# Reading a BACON Domain Surface, Swap by Swap

One leucine, exposed on a strand of the target's beta sheet, sets the tone of this site: it is greasy, has valines for neighbors, and lies close to a loop carrying an acidic aspartate. A binder here has to satisfy both characters at once.

The target is a BACON domain-containing protein from Chitinophaga. Its sequence is: MKLLRNYSLLALLFSLVFIGCSKDDDPKPSSSSHKVYFKAIASTGSEISVAVYGYDSKTTTASSLTGTTWTSPEIDVPAGTNAALAVVSATGANASSTLKLQVYVDGEMKDEGTSSGQVLSASVSYEF

The binder is a 64-residue, three-helix minibinder. The first baseline is: GKRIFKIMKKFIIKLFEALAKKNPKFADFYKKVINKIKDDDDDEEGVKFFFETMKKFQQKILKD

Co-folded model of the target and the binder:
Amino acid sequence: MKLLRNYSLLALLFSLVFIGCSKDDDPKPSSSSHKVYFKAIASTGSEISVAVYGYDSKTTTASSLTGTTWTSPEIDVPAGTNAALAVVSATGANASSTLKLQVYVDGEMKDEGTSSGQVLSASVSYEF
Amino acid sequence: GKRIFKIMKKFIIKLFEALAKKNPKFADFYKKVINKIKDDDDDEEGVKFFFETMKKFQQKILKD
């Protein structure tokens, strides 16, 4: 929440900010393919509307989403991929509304991004 | 720059393109943000600009 001079906005930036230098020498592509999916969970009264998910430069847009939960189709991520990613947009009912967005790789939850407020935007990634 | 921010920028651009299509009232706003992110050579700064802009958008949606 330090992006705009101490504004106490939600932890969205935290979920998008990786330790920038910790991966500069370790982008080792996977030697095998992986099965990946994403899951979004929004608090009661929220409405998930758009998701973009995929890997590297390959994106899929799911628009016209509704409800408080969304699960992507399982995708096959080829060997040599650098990262799997998703971003999701939702509307919250109030300032306390929340959104969580998770990435699962080979059946295991690897990371989670979060957002809160009336404009919900979350992201999640996993670097292979 | 860092590869993950380059990838993330592409996903954010796609998200805003979809939002512009769904919300014509705010389409000009979303398109301006997309253009700014595309013009920025610093991928990490482009991602930071996205989050600053979402915060301002949340405040502005109640004024319009």

That leucine is the target's Leu85, flanked by Val52 and Val87, with Asp56 in the nearby loop. In the starting design, helix 1 of the binder covers most of this surface, helix 3 adds a few contacts, and helix 2 adds none. Structures and binding changes alike come from a prediction model's view of the interface; nothing is measured in a lab.

Each mutant is built on the baseline, the best design so far, and replaces it only if its predicted binding is better.

## Arg3→Tyr and Leu19→Val

Q: Two swaps fall near opposite ends of the binder's helix 1. What do a tyrosine at 3 and a smaller side chain at 19 do?

A: Predicted binding stays about level, so the baseline stands. Arg3 hydrogen-bonds to the target's Asn82; Tyr3 still touches Asn82 but bonds to Asp56 instead. At 19, contact moves from the target's Ser89 to Val50. One polar contact seems to stand in for another.

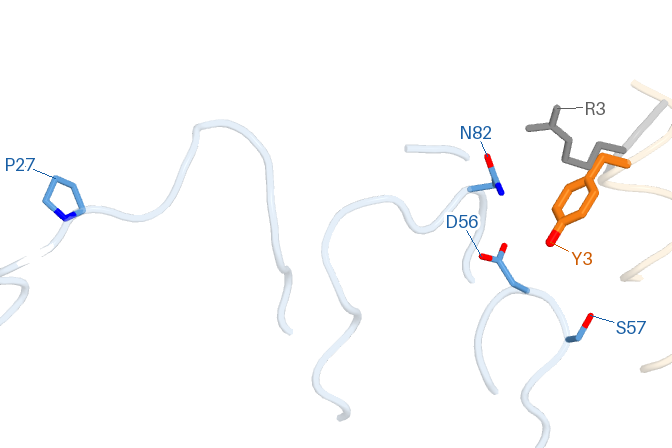
Close-up of Arg3→Tyr, with the old side chain gray, the new one orange, and the target's Pro27, Asp56, Ser57 and Asn82 blue. Dashes in these pictures mark polar contacts in a single prediction; the discussion ignores those that don't recur across predictions.

## Phe51→Val and Gln58→Tyr

Q: Both swaps sit on the binder's helix 3, one trimming an aromatic and one adding one. Does the trade pay?

A: This mutant is predicted to weaken binding and is dropped. Phe51 leans on the target's Leu13, while Val51 hardly reaches it. Gln58 sits against Val119, but Tyr58 lands on the target's Tyr7 and Leu10 as the whole pose shifts. Val51's smaller size may cost contact, though the swaps can't be separated.

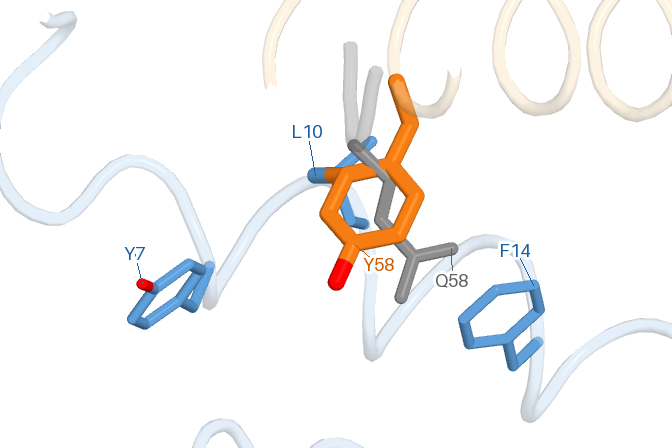
Close-up of Gln58→Tyr, the old binder laid onto the new pose, with the target's Tyr7, Leu10 and Phe14.

## Phe11→Leu, Leu19→Gln, Lys55→Arg and Gln58→Met

Q: Two swaps fall on helix 1 and two on helix 3, with position 11 at the center of the site. Can the binder absorb all four?

A: Binding is predicted to weaken greatly, and the baseline is kept. Phe11 touches seven target residues, from Val52 through Tyr55 to Thr59, Leu85 and Val87. The mutant has no reliably predicted placement, so its new contacts can't be read, nor can the blame be assigned to one swap.

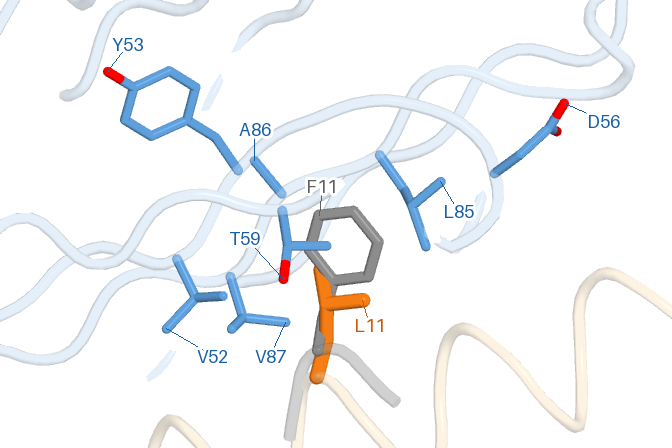
Close-up of Phe11→Leu, with the target's Val52, Tyr53, Asp56, Thr59, Leu85, Ala86 and Val87.

## Ile4→Lys, Ile7→Tyr, Phe11→Tyr and Leu19→Phe

Q: All four swaps line helix 1, and two of them introduce tyrosines. Where does that leave the interface?

A: Roughly where it was: predicted binding is unchanged, and the mutant isn't carried forward. Lys4 keeps the target's Glu127 but gives up Leu85. Tyr7 keeps Asp56 and Leu85 and adds a hydrogen bond to Asn82. Tyr11 holds most of Phe11's contacts and bonds to the backbone of Tyr55, Asp56 and Lys58. Phe19 adds Val50 to Ser89. Meanwhile, Lys22 and Phe51 lose their contacts, which may offset the gains.

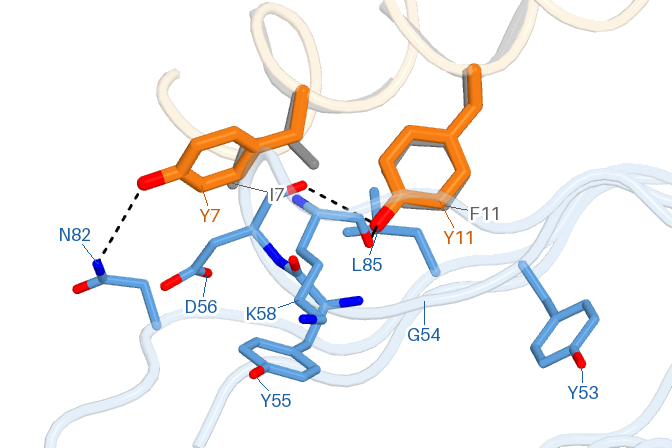
Close-up of Phe11→Tyr and Ile7→Tyr, with the target's Tyr53, Gly54, Tyr55, Asp56, Lys58, Asn82 and Leu85.

## Gly1→Ser and Arg3→Leu

Q: The binder's first residue gains a small polar side chain, and position 3 trades charge for grease. Which way does binding move?

A: The pair is predicted to strengthen binding and becomes the new baseline. Neither Gly1 nor Ser1 holds a steady target contact. Arg3 loses its hydrogen bond to the target's Asn82, though Leu3 still rests against that residue. Phe51 also lets go of Leu13. These contacts show losses only, so they don't explain the gain.

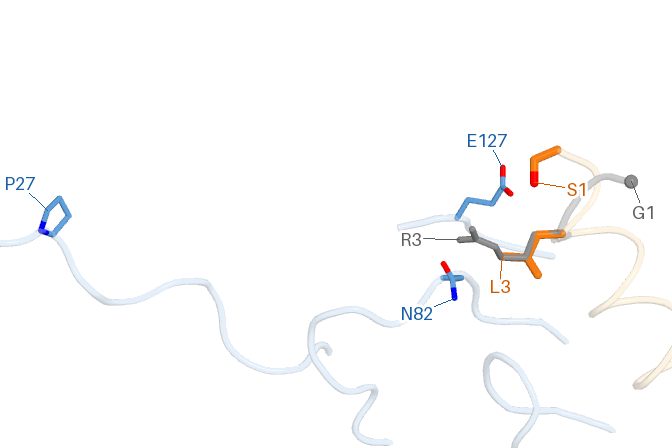
Close-up of Arg3→Leu and Gly1→Ser, with the target's Pro27, Asn82 and Glu127.

## Ile4→Arg, Ile7→Tyr, Phe51→Met and Lys55→Arg

Q: Two swaps change helix 1 and two change helix 3. What comes of reworking both helices together?

A: Stronger binding is predicted, and all four swaps join the baseline. Ile4 touches the target's Leu85, Ser125 and Glu127; Arg4 keeps only Glu127, where opposite charges may help. Tyr7 adds Ser57 to Ile7's Asp56 and Leu85. Met51 settles on Ser121, which Phe51 scarcely met, and Arg55 finds Val119 where Lys55 had no steady partner. No single swap can claim the credit.

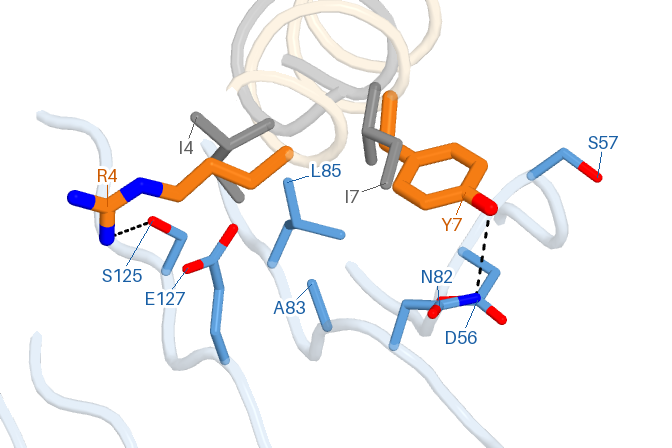
Close-up of Ile7→Tyr and Ile4→Arg, with the target's Asp56, Ser57, Asn82, Ala83, Leu85, Ser125 and Glu127.

## Leu3→Phe, Lys10→Glu, Lys14→Leu and Leu15→Asn

Q: Four more swaps run along helix 1, including an acid at 10 and an amide at 15. Does the surface accept them?

A: Binding is predicted to weaken greatly, so the baseline stays. Phe3 adds Glu127 to Asn82, and Leu14 keeps Lys14's Val52 and Thr59. Glu10 nearly loses Ser57 and drops Thr59. Asn15 still meets the target's Val50, Val52 and Val87, with new hydrogen bonds to Ser89 and the backbone of Val87. Even so, a polar side chain among valines may be a poor match. Phe11, Met51 and Leu62 each lose a contact too.

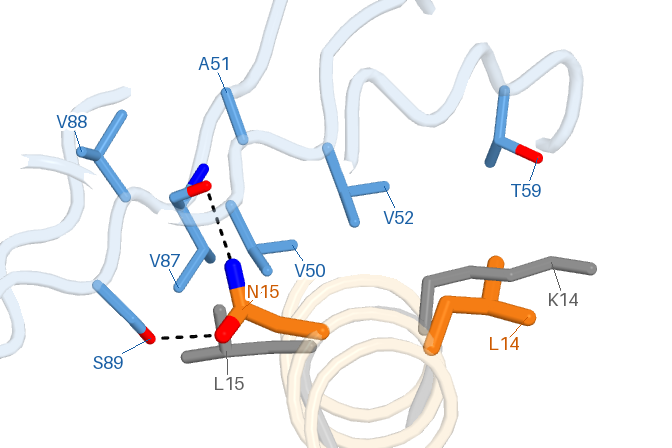
Close-up of Leu15→Asn and Lys14→Leu, the old binder laid onto the new pose, with the target's Val50, Ala51, Val52, Thr59, Val87, Val88 and Ser89.

## Tyr7→Lys and Leu62→Gln

Q: A lysine on helix 1 could face the target's acidic Asp56, while helix 3 turns more polar at 62. Is charge a fair exchange for an aromatic ring?

A: Not by this prediction: binding weakens greatly, and the mutant is set aside. Lys7 does form a salt bridge with Asp56 and keeps Leu85, but it loses Ser57. Gln62 has only a faint hold on Gln118, where Leu62 had a firm one. Leu3 and Met51 also lose their target contacts. The missing aromatic surface may outweigh the new charge pair, though Leu62→Gln could share the blame.

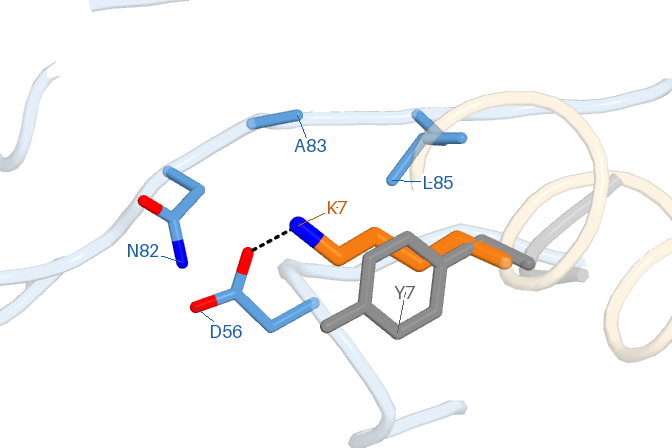
Close-up of Tyr7→Lys, the old binder laid onto the new pose, with the target's Asp56, Asn82, Ala83 and Leu85.

## Leu3→Phe and Arg55→Ile

Q: One swap enlarges a greasy side chain on helix 1; the other removes a charge from helix 3. How does the pair fare?

A: It is predicted to weaken binding, and the baseline holds. Phe3 touches the target's Asn82 just as Leu3 does, and Ile55 touches Val119 just as Arg55 does. The pose shifts, but the contacts don't say why binding suffers.

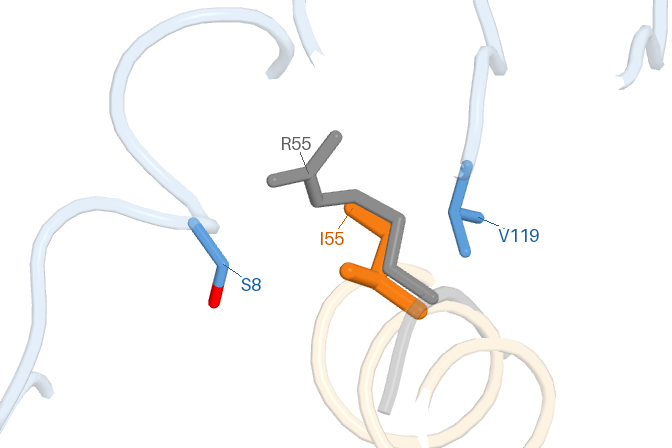
Close-up of Arg55→Ile, the old binder laid onto the new pose, with the target's Ser8 and Val119.

## Leu19→Gln and Phe26→Tyr

Q: Position 19 lies late in helix 1, and position 26 in a loop. What happens when both gain polarity?

A: This mutant is predicted to strengthen binding and becomes the baseline. Leu19 only grazes the target's Val50 and Ser89, whereas Gln19 hydrogen-bonds to Ser89. A polar partner for a polar serine is a plausible reason. Residue 26 has no steady target contact before or after, but its part can't be ruled out.

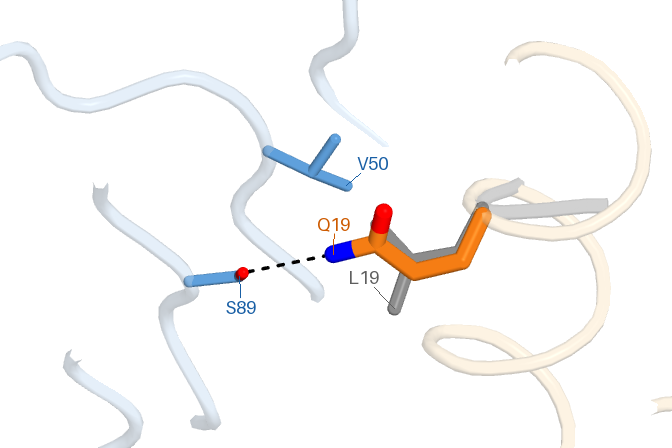
Close-up of Leu19→Gln, with the target's Val50 and Ser89.

## Lys10→Leu and Val33→Leu

Q: Position 10 sits on helix 1 at the target's loop, and position 33 on helix 2, away from the interface. Do two leucines help?

A: Together they are predicted to strengthen binding, and both are kept. Leu10 rests on the target's Ser57, as Lys10 does, and residue 33 touches nothing steadily in either form. Elsewhere, Arg4 gains a hydrogen bond to Ser125 while Leu15 loses Ser89. That mixed picture leaves the improvement largely unexplained.

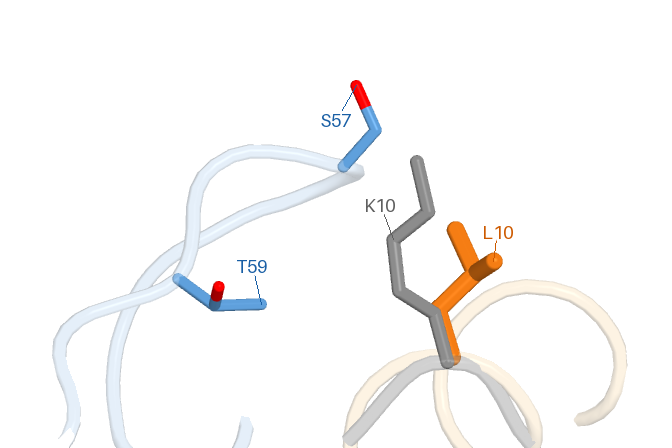
Close-up of Lys10→Leu, with the target's Ser57 and Thr59.

## Met54→His and Lys56→Asp

Q: Both swaps are on helix 3, one bringing in a histidine and one reversing a charge. Is either change felt?

A: The pair is predicted to weaken binding, so the baseline is unchanged. Met54 grazes the target's Ser121 and His54 grazes Ser89; residue 56 has no steady contact either way. The clearer losses are Arg4's hydrogen bond to Ser125 and Met51's contact with Val87. Why they follow isn't evident.

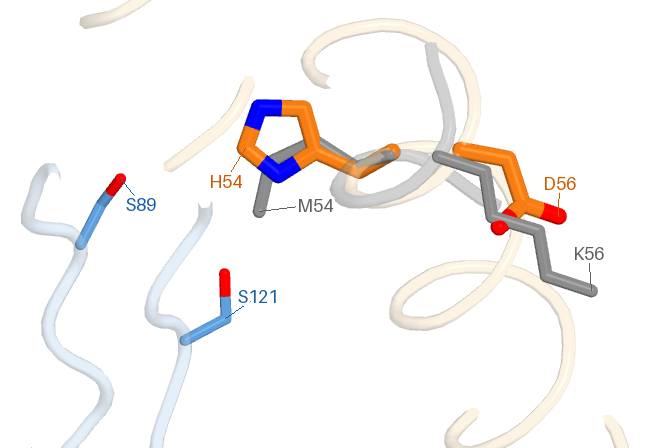
Close-up of Met54→His and Lys56→Asp, with the target's Ser89 and Ser121.

## Phe11→Arg and Arg55→Lys

Q: Position 11 goes from aromatic to charged, while position 55 on helix 3 keeps its charge. What follows?

A: Binding is predicted to weaken greatly, and the mutant is rejected. Phe11 spans the target from Val52 to Val87, and Arg55 touches Val119 and hydrogen-bonds to its backbone. The mutant's placement is too uncertain to read new contacts. A charge set against Val52, Leu85 and Val87 is a likely problem, though the second swap clouds the case.

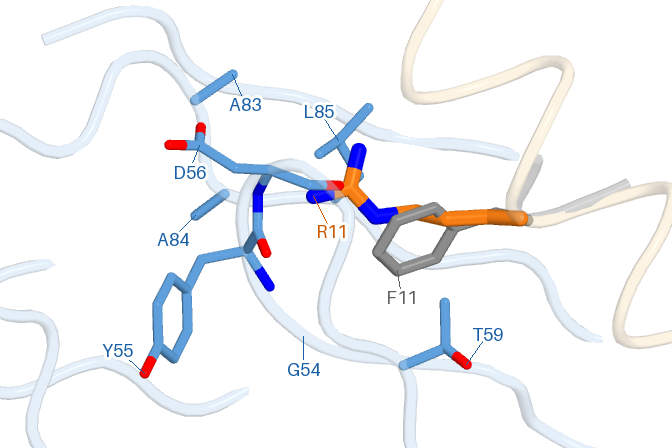
Close-up of Phe11→Arg, the mutant laid onto the earlier design's pose, with the target's Gly54, Tyr55, Asp56, Thr59, Ala83, Ala84 and Leu85.

## Phe11→His, Asp40→Lys, Met54→Phe and Leu62→Lys

Q: Position 11 now receives a smaller, more polar ring, with further swaps in a loop and on helix 3. Is a ring of any kind enough?

A: Binding is predicted to weaken, and the baseline remains. His11 keeps the target's Val52, Tyr53, Thr59 and Leu85 and hydrogen-bonds to the backbone of Gly54, but loses Tyr55 and Val87. Phe54 gains Ser89 and Ser121, Lys62 gains Gln118, and residue 40 touches nothing steadily. Arg55 loses its bond to Val119's backbone. Histidine's smaller size may leave the greasy patch less covered.

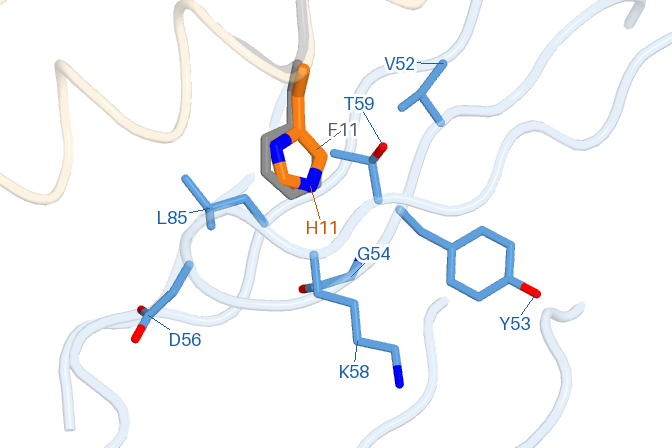
Close-up of Phe11→His, with the target's Val52, Tyr53, Gly54, Asp56, Lys58, Thr59 and Leu85.

## Asp43→Thr, Thr53→Lys, Met54→His and Gln58→Met

Q: One swap falls in a loop and three on helix 3, with histidine at 54 again. Does new company change the result?

A: This time binding is predicted to strengthen, and all four swaps enter the baseline. His54 now hydrogen-bonds to the target's Ser89, a sensible polar match. Met58 meets Val119 as Gln58 does, and Leu15 regains Val52 and Ser89. Residues 43 and 53 have no steady target contact. The credit belongs to the group.

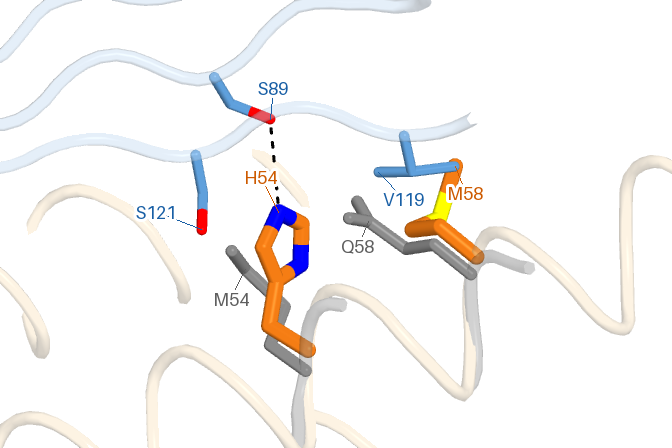
Close-up of Gln58→Met and Met54→His, with the target's Ser89, Val119 and Ser121.

## Phe11→Leu and Phe49→Lys

Q: Leucine returns at position 11, now with a lysine on helix 3 at a position that doesn't touch the target. What is the effect?

A: Binding is predicted to weaken, so neither swap is kept. Leu11 holds the target's Val52, Thr59, Leu85 and Val87 and adds Ala86, but gives up Tyr53, Gly54 and Tyr55. Lys14 and Leu15 each lose a contact, and His54 moves its hydrogen bond from Ser89 to Ser121. Losing the aromatic ring may matter, but Phe49→Lys is a second suspect.

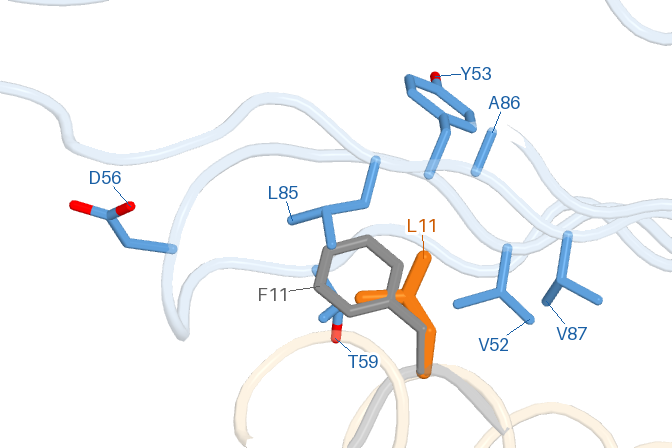
Close-up of Phe11→Leu, with the target's Val52, Tyr53, Asp56, Thr59, Leu85, Ala86 and Val87.

## Phe11→Leu, Lys21→Glu, Lys31→Tyr and Phe57→Val

Q: The same leucine comes with three different partners, none at a position in steady contact with the target. Does the result repeat?

A: No: predicted binding is about level, though the baseline still stands. Leu11 makes the same trade as before, and Leu15 loses Val52 and Ser89. In return, Lys22 hydrogen-bonds to the backbone of the target's Ser63, Met51 reaches Ala122 and Leu62 reaches Gln118. These gains may compensate, so leucine at 11 looks tolerable in some settings.

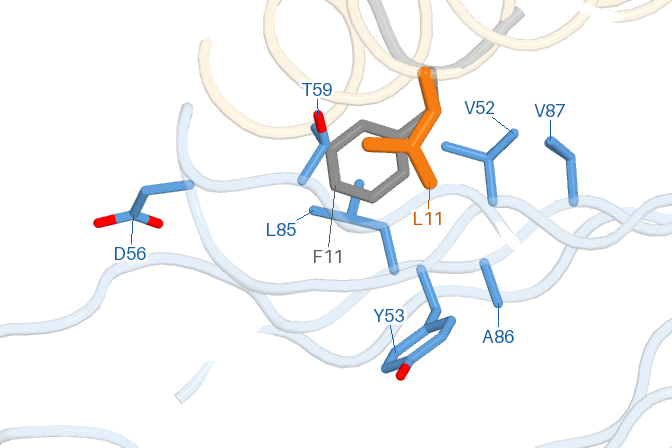
Close-up of Phe11→Leu, with the target's Val52, Tyr53, Asp56, Thr59, Leu85, Ala86 and Val87.

## Phe5→Asn and Asp42→Val

Q: Neither position, one on helix 1 and one in a loop, touches the target steadily. Are they free to change?

A: Apparently not as a pair: binding is predicted to weaken greatly, and the baseline is retained. Met51 gains Ala122, while Ser1 loses its backbone hydrogen bond to the target's Glu127. That is little to account for so large a drop. Replacing greasy Phe5 with a polar residue may disturb the binder itself, but the contacts can't confirm it.

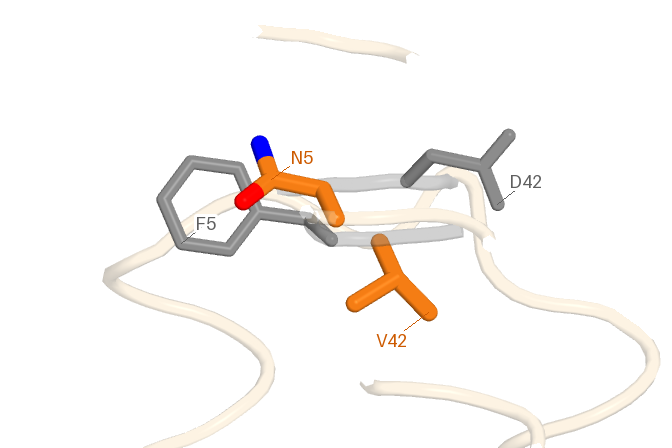
Close-up of Phe5→Asn and Asp42→Val, with no target residue close enough to be drawn.

## Val47→Asn and Lys56→Asp

Q: Two helix 3 positions without steady target contact turn polar or acidic. Does the interface notice?

A: Predicted binding stays about level, and the baseline is kept. Neither swap creates a steady contact. Arg4 loses its hydrogen bond to the target's Ser125, and Met51 loses Val87 and Ser121, yet the outcome barely moves, so those contacts may not be decisive here.

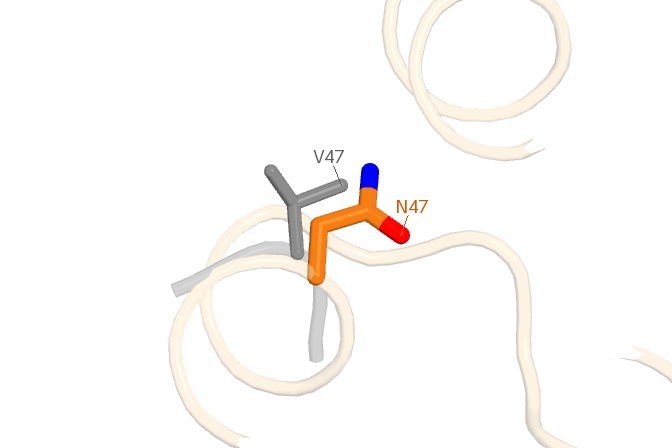
Close-up of Val47→Asn, with no target residue close enough to be drawn.

## The final design

The last baseline is the best design overall, and it is predicted to bind far more strongly than the start: SKLRFKYMKLFIIKLFEAQAKKNPKYADFYKKLINKIKDDDDTEEGVKFFMEKHRKFMQKILKD

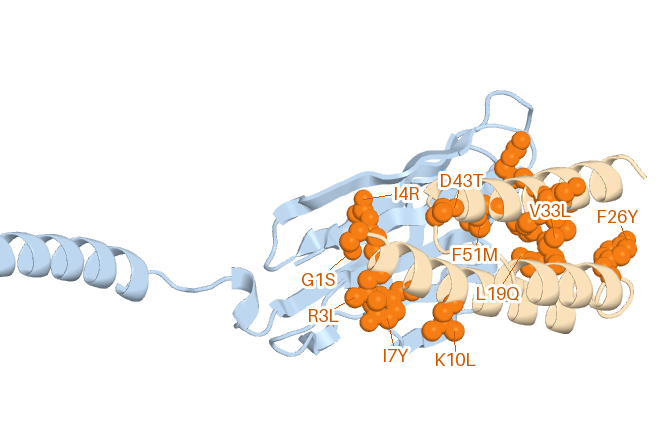
The whole final complex, with the target pale blue, the binder pale orange, and side chains that differ from the start shown as orange spheres.

## What this target wants from a binder

The predictions favor a helix 1 that lays a greasy face along the target's Val50, Val52, Leu85 and Val87. Phe11 is its center. Tyrosine there holds level in company, leucine gives mixed results, and histidine and arginine appear only in weaker mutants. Leu15 supports the same patch, and asparagine there coincides with a large loss.

Around that patch, the needs vary. Tyr7 suits the stretch from Asp56 to Leu85, where lysine fares badly despite its salt bridge. Leucine is favored at 10 beside Ser57, and glutamate is best avoided. Leu3 beside Asn82 is preferred to phenylalanine, and Arg4 offers Glu127 an opposite charge. Near Ser89, polar Gln19 and His54 can hydrogen-bond, though His54 helps only in some company. On helix 3, Met51, Arg55 and Met58 cover Ser121 and Val119.

Most of these swaps were made in groups, so each preference is a lead rather than a proof. Positions away from the target also deserve care, since the paired change at 5 and 42 is predicted to be costly without touching the target at all.